Designing a nanobody against a Parapedobacter dehydratase

The target is 3-hydroxymyristoyl/3-hydroxydecanoyl-(acyl carrier protein) dehydratase from Parapedobacter.

Target sequence: MNNRTPFPDIEELIPHRPPMVMVDRVVAVNGLKTETSFLVKPECLFVHQGILSEMGMLENLAQTSFIFLNYFFIKPNEVLWDKDKDNLGVISTILDLQVTMLPKVGDQLATHTHTELVFTSDFLKICNIQGQVTVAGVTALAATMKMLLQTNEQ

Starting nanobody, numbered sequentially: QVQLVESGGGLVQAGGSLRLSCAASGSIDSFAKMGWYRQAPGKQRELVATIVLEIDINYADSVKGRFTISRDNAKNTVYLQMNSLKPEDTAVYYCRHLYADGAYIDDYWGQGTQVTVSS

A model of the two together, with the target as the first chain:
């Protein structure tokens, strides 16, 4: 059963559903780096008066990081972890945050993350994440943050 | 495409040891998740152990303390050292290679090697 397949649709990679979904598709995963895309729509939860908030960009970044963590550590169909138990990934700390513009409805977000595993145990993984959200090649947000991933190996 | 070939299975008495090898036909990227899975007759395939990078190693509860997964960087080979074997460990053991390569996922399995533990 040897397969080379494209990444599946985003609903297979993250538990979020409309209106909370802030990633449209995975563009690439290479090593510790993940790239996603997202079109800013008027119905997006984080849009007010046609403008995507910084919290919307942080959520987009967090969901991008979760795709990597889910794929790398807690893929839902892996026997390695109990797929019947809740796996939880949360931002625990924002260490550095720079916002240089707010995207508008119609803008396409390109989001890049680099993930470094800092701590691992049977129940918990802690990752440092460097992330960047761009619109048409121009940086909108850059952040360094720490994420906790609760893993279930029981 | 990467080909995986398991070896080192066989018949062993309970309490004994075996070392399984999984040789890859090409380089194994350090970010590939390598794993061992097993399937006993009439049962579903289950995880035994995984390794990715040098720091993320996971074991099924049923084998913790008895089995050790490891990797030889020079030989593109992943090992499973199985100690204190029990009849319940009898299964076909499969090597798995899971890797994100840009826009694609590579999910490759070996053919399996039989391990039989007699009482």
């Amino acid at each position: 059963m040897n397969n080379r397949t494209p990444f599946p649709d985003i609903e297979e990679l993250i538990p979020h559903r409309p209106p909370m979904v802030m990633v449209d598709r995975v563009v690439a995963v290479n090593g510790l780096k993940t790239e996603t895309s997202f079109l800013v729509k008027p119905e997006c939860l984080f849009v007010h008066q046609g403008i995507l908030s910084e919290m919307g960009m942080l959520e987009n970044l967090a969901q991008t990081s979760f795709i990597f963590l889910n794929y790398f550590f807690i893929k839902p169909n892996e026997v390695l972890w109990d797929k019947d138990k809740d796996n939880l990934g949360v931002i625990s700390t924002i260490l550095d945050l720079q916002v240089t513009m707010l995207p508008k409805v119609g803008d396409q977000l390109a989001t890049h993350t680099h993930t470094e595993l800092v701590f691992t145990s049977d129940f918990l993984k802690i990752c440092n994440i460097q992330g960047q959200v761009t619109v048409a090649g121009v940086t909108a947000l850059a952040a360094t943050m720490k994420m906790l991933l609760q893993t279930n190996e029981q | 495409q990467v080909q995986l070939v398991e070896s080192g299975g066989g018949l062993v008495q309970a309490g004994g040891s075996l070392r399984l090898s999984c040789a890859a036909s090409g380089s194994i990227d350090s970010f590939a998740k390598m794993g061992w899975y097993r399937q006993a007759p009439g049962k579903q395939r289950e995880l035994v152990a995984t390794i990715v990078l040098e720091i993320d190693i996971n074991y099924a509860d049923s084998v913790k303390g008895r089995f050790t997964i490891s990797r030889d960087n020079a030989k593109n080979t992943v090992y499973l050292q199985m100690n204190s074997l029990k009849p319940e460990d009898t299964a076909v053991y499969y090597c798995r290679h899971l890797y994100a390569d840009g826009a694609y996922i590579d999910d490759y399995w070996g053919q399996g090697t039989q391990v039989t533990v007699s009482s």

All structures and outcomes here are computed predictions, with no experiment behind them.

Step 1. Problem: The starting nanobody is the first incumbent, or best design so far. Its CDR3 residue D106 forms a salt bridge with target R4. What does D106P do? Solution: Computed binding drops sharply, and no reliable pose emerges. Proline removes the charge and restricts the backbone, and either could be responsible.

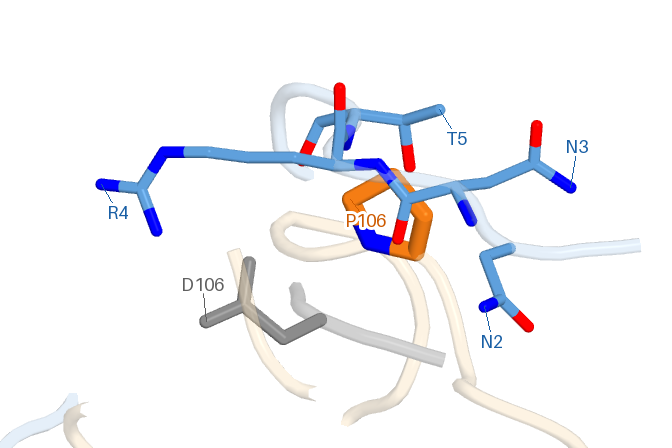
D106P laid onto the earlier pose near target N2, N3, R4 and T5, with the old side chain gray, the new one orange and target residues blue. Only one of the repeated predictions is pictured each time, with dashes for its possible hydrogen bonds; only those that persist from model to model count as bonds in the text.

Step 2. Problem: In CDR3, R96 pairs with target E78, Y104 lies against target R4, T5 and P6, and Y108 touches target N2. How does R96H/Y104N/Y108T fare? Solution: It is predicted to bind far worse and cannot be placed with confidence. Lost aromatic packing and lost charge are both plausible causes.

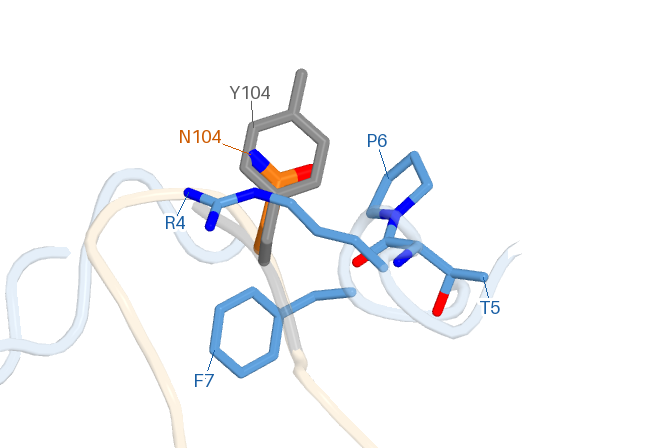
Y104N beside target R4, T5, P6 and F7.

Step 3. Problem: N58 in CDR2 grazes target E153, while binder Y104 and D106 both engage target R4. What follows from N58D/Y104E/D106T? Solution: The calculation strongly disfavors it, leaving the pose uncertain. A new acid at 104 apparently cannot make up for losing the ring and the acid at 106.

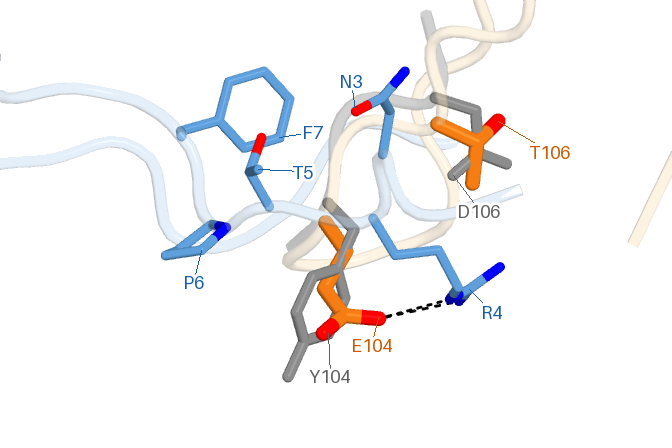
Y104E/D106T along target N3 to F7.

Step 4. Problem: In CDR3, D101 pairs with target R4, Y104 covers target R4 to P6, and D107 shares a backbone hydrogen bond with target N3. What about D101G/Y104A/D107E? Solution: The modelled interaction gets weaker. G101 loses the salt bridge, A104 touches only target R4, and E107 keeps the backbone bond but sits near the like charge of target E78. Each may contribute.

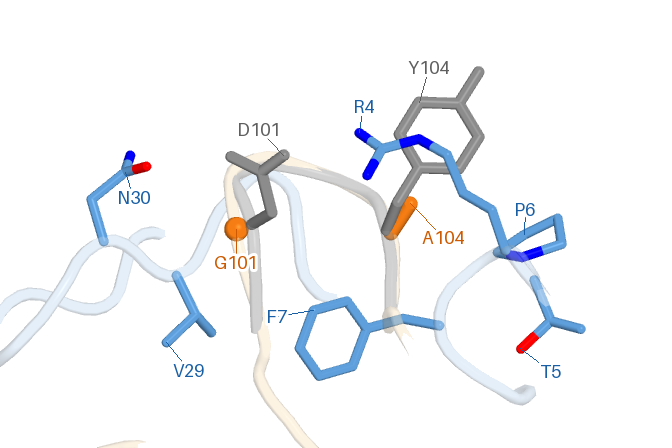
D101G/Y104A near target R4 to F7, V29 and N30.

Step 5. Problem: Binder L53 has no steady contact, N58 brushes target E153, and A100 rests on target F7 and V29. Which way does L53I/N58R/A100E go? Solution: Computed binding goes down, although R58 hydrogen-bonds to the backbone of target F73. E100 lies among target F7, V29, Y71 and F72, where burying a charge is probably costly.

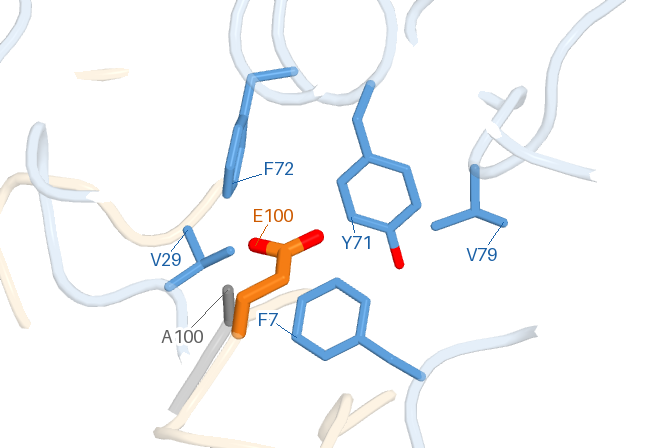
A100E among target F7, V29, Y71 and F72.

Step 6. Problem: In CDR3, L98 leans on target Y71, Y99 hardly reaches it, and Y108 meets target N2. What does L98F/Y99S/Y108W do? Solution: It is predicted to bind better and becomes the incumbent. F98 spans target Y71 and F72, W108 stays on target N2, and S99 makes no steady contact. The larger aromatic surfaces may help, but no single change can be credited.

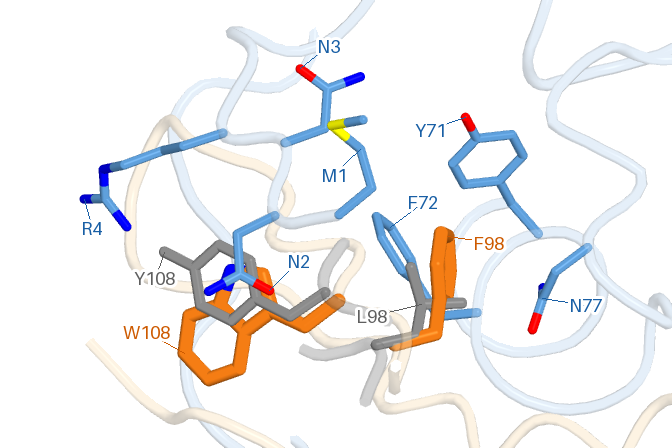
L98F/Y108W with target M1 to R4, Y71 and F72.

Step 7. Problem: Binder A100 now touches target F7, V29 and F72. What is the effect of A100F? Solution: Computed binding is about the same, so the incumbent stays. The ring also reaches target F68 and Y71, showing that added contacts need not improve a prediction.

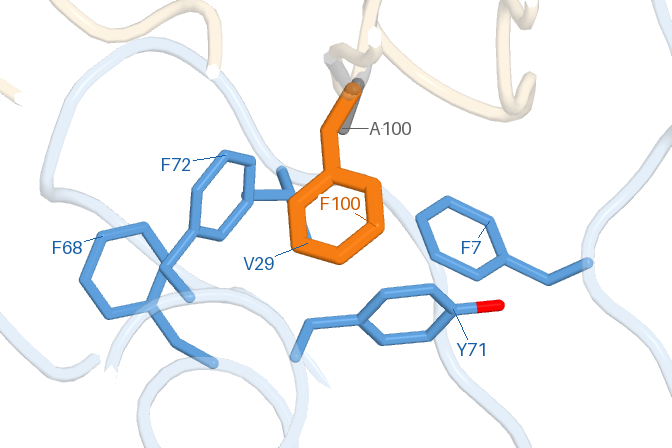
A100F among target F7, V29, F68, Y71 and F72.

Step 8. Problem: V52 in CDR2 sits against target F73. How does V52F fare? Solution: The modelled interaction gets stronger, and the change is kept. F52 contacts target F72 as well as F73, while binder L53 gains target L32 and binder F98 gains target P76. A ring probably fills this aromatic patch better than valine.

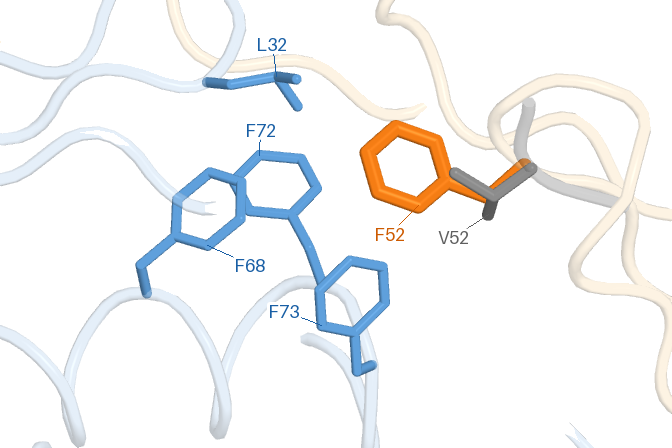
V52F near target L32, F68, F72 and F73.

Step 9. Problem: I55 in CDR2 touches target L117. What comes of I55M? Solution: The calculation has no clear preference, and I55 remains. Methionine also reaches target F119, but its flexibility may offset that gain.

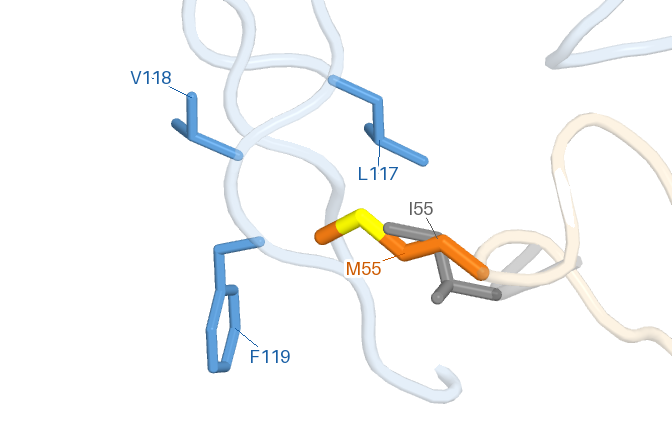
I55M beside target L117, V118 and F119.

Step 10. Problem: Binder A100 still meets target F7, V29 and F72. What about A100I? Solution: Predicted binding holds roughly level, leaving the incumbent in place. I100 adds target Y71, but binder D101 loses its salt bridge to target R4 and binder A103 its backbone bond to target F7. Gains and losses may cancel.

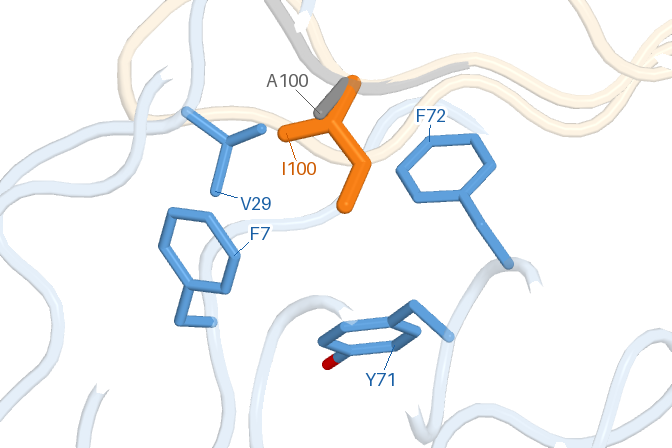
A100I among target F7, V29, Y71 and F72.

Step 11. Problem: Binder D56 touches target L117 and pairs with target K125, as D106 does with target R4. Binder I105 bonds to the backbone of target T5 and contacts target F7 and Y71. What does D56Y/I105T/D106H do? Solution: It is predicted to weaken binding greatly, with no dependable pose. Removing paired acids along with a hydrophobic anchor is the likely cause.

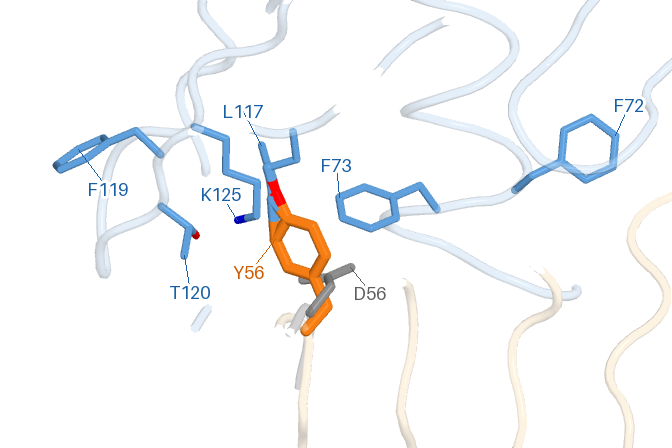
D56Y near target F72, F73, L117, T120 and K125.

Step 12. Problem: Binder S99 skims target F72, D101 pairs with target R4, and D107 hydrogen-bonds to target N3 and N77. How does S99A/D101Y/D107Y fare? Solution: It is disfavored by the calculation. Y107 keeps the backbone bond to target N3 but loses target N77, and Y101 only grazes target V29 and N30. The rings seem to offer little in return for the lost polar contacts.

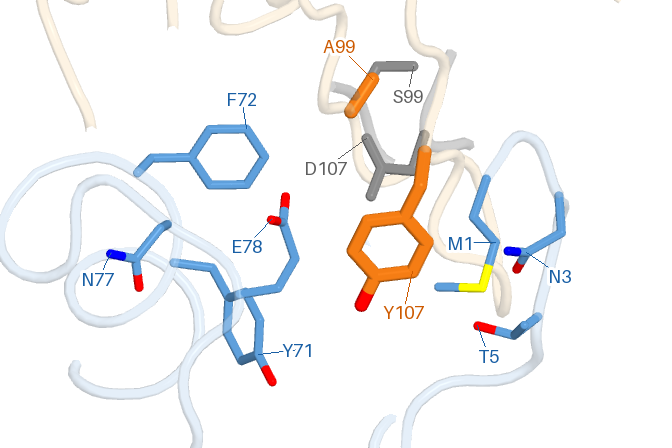
S99A/D107Y with target N3, Y71, F72 and N77.

Step 13. Problem: In CDR1, F31 covers target G31 and L32, and K33 bonds to the backbone of target F72 and touches target P76. Binder A100 meets target F7, V29 and F72. What follows from F31Y/K33R/A100F? Solution: Computed binding goes up, making this the incumbent. Y31 keeps the old contacts, R33 bonds to the backbones of target Y71 and I74, and F100 nestles among target F7, V29, N70, Y71 and L80. Since A100F alone is neutral in step 7, it may need the changed surroundings, or the gain may come from CDR1.

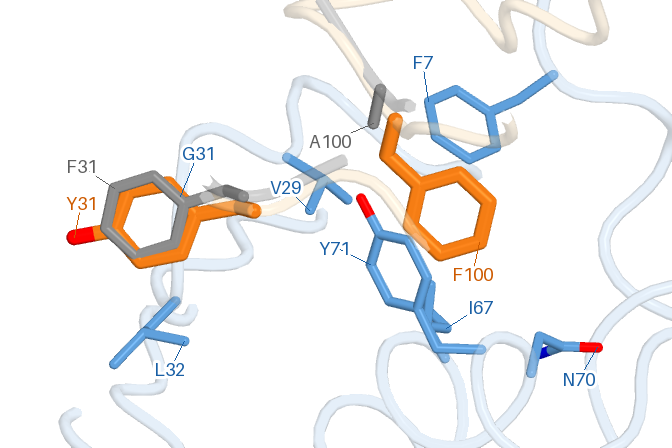
F31Y/A100F with target F7, V29, G31, L32, N70 and Y71.

Step 14. Problem: Binder Y31 lies on target G31 and L32, F52 on target F68, Y71 and F72, and D107 bonds to the backbone of target N3. Which way does Y31F/F52Y/D107N go? Solution: The modelled interaction gets much weaker. All three positions keep their partners, and N107 adds a bond to target M1. Elsewhere, binder V2, R33 and L53 lose contacts with target N2, I74 and L32 respectively, but the contacts do not clearly explain so large a drop.

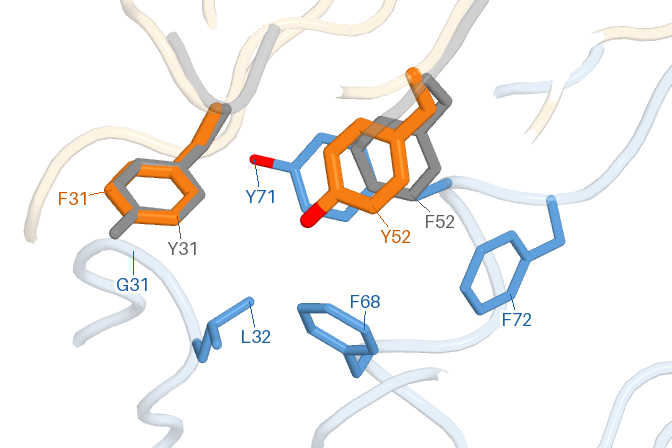
Y31F/F52Y with target G31, L32, F68, Y71 and F72.

Step 15. Problem: Binder F100 sits among target F7, V29, N70, Y71 and L80. What does F100W do? Solution: It is predicted to bind far worse. W100 keeps target V29 but shifts to target N30, F68 and F72, and binder R33 loses its bonds to target Y71 and I74. The larger ring probably does not fit the same arrangement.

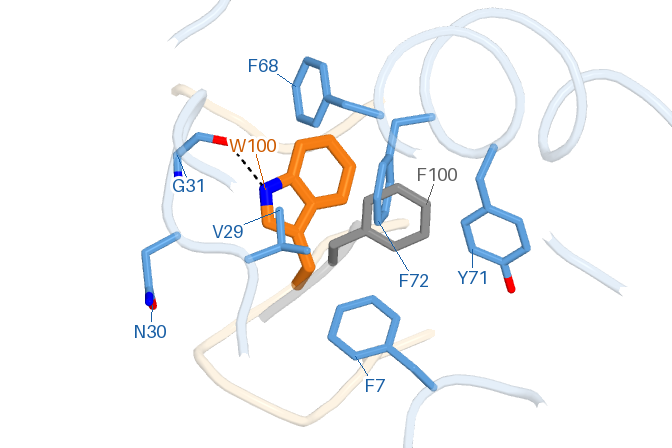
F100W near target F7, V29, N30, F68, Y71 and F72.

Step 16. Problem: Binder S99 makes only glancing contact with target Y71. What is the effect of S99Y? Solution: Computed binding falls steeply. Y99 finds no steady partner, and binder R33 again loses its hold on target Y71 and I74. Bulk here may act indirectly by reshaping the binder's loops.

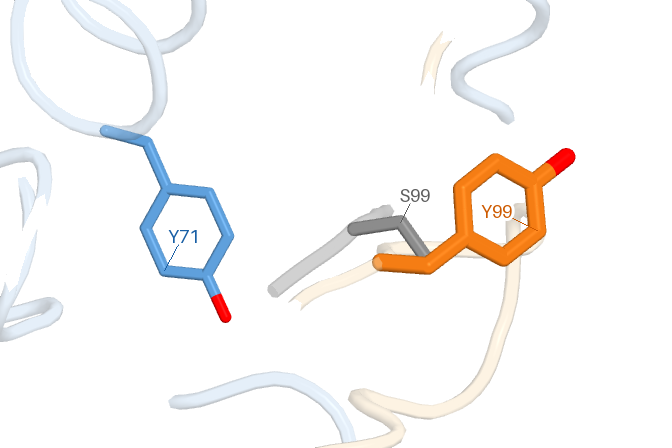
S99Y beside target Y71.

Step 17. Problem: Binder L53 touches target L32, F98 contacts target Y71, I74 and L80, and D107 bonds to the backbone of target N3. How does L53I/F98I/D107N fare? Solution: It is heavily disfavored by the calculation. I53 moves to target L117, I98 retains only target Y71, and N107 keeps its bond, while binder R33 switches its hydrogen bonding to target F72. Reduced packing may be responsible, though D107N, shared with step 14, is also suspect.

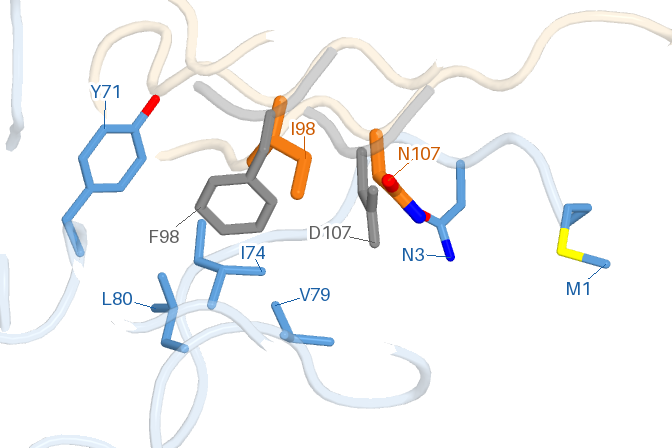
F98I/D107N with target M1, N3, Y71, I74 and L80.

The best design is the incumbent from step 13, which also carries the changes of steps 6 and 8. With F31Y/K33R/V52F/L98F/Y99S/A100F/Y108W, it is predicted to bind far better than the start, and its interface is modelled with confidence.

Final sequence: QVQLVESGGGLVQAGGSLRLSCAASGSIDSYARMGWYRQAPGKQRELVATIFLEIDINYADSVKGRFTISRDNAKNTVYLQMNSLKPEDTAVYYCRHFSFDGAYIDDWWGQGTQVTVSS

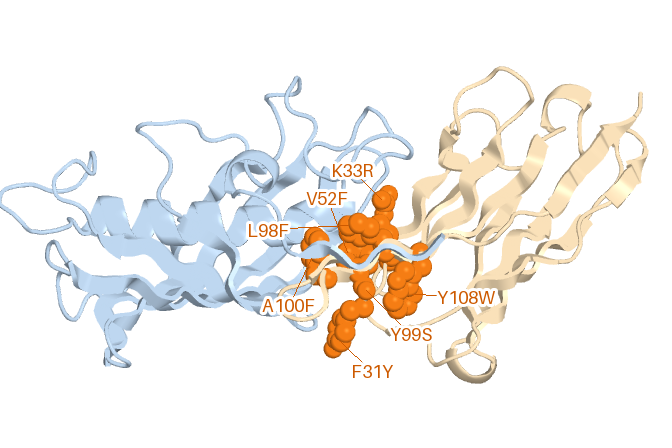
The final complex, with the target pale blue, the binder pale orange and side chains that differ from the start as orange spheres.

The predictions favor a binder that runs along the target's N-terminal segment, with binder A103, I105, D107 and W109 making backbone bonds to target F7, T5, N3 and M1. Around these, they favor keeping the acids D101 and D106 for target R4, the Y104 ring over target R4 to P6, and an aromatic residue at 108 against target N2.

The hydrophobic surface around target Y71 and F72 suits phenylalanine at binder positions 52, 98 and 100, although only V52F shows a gain on its own. Binder R33 supplies hydrogen bonds to the target backbone there, and Y31 covers target G31 and L32. Nearby, binder 55 accepts isoleucine or methionine against target L117, and D56 complements the charge of target K125.

The clearest things to avoid in the binder are proline at 106, tryptophan at 100 and tyrosine at 99, each strongly disfavored as a single change. With less certainty, the combined changes argue against a charge at 100, removing the ring at 98 or 104, and replacing the aspartates at 56, 101 or 107.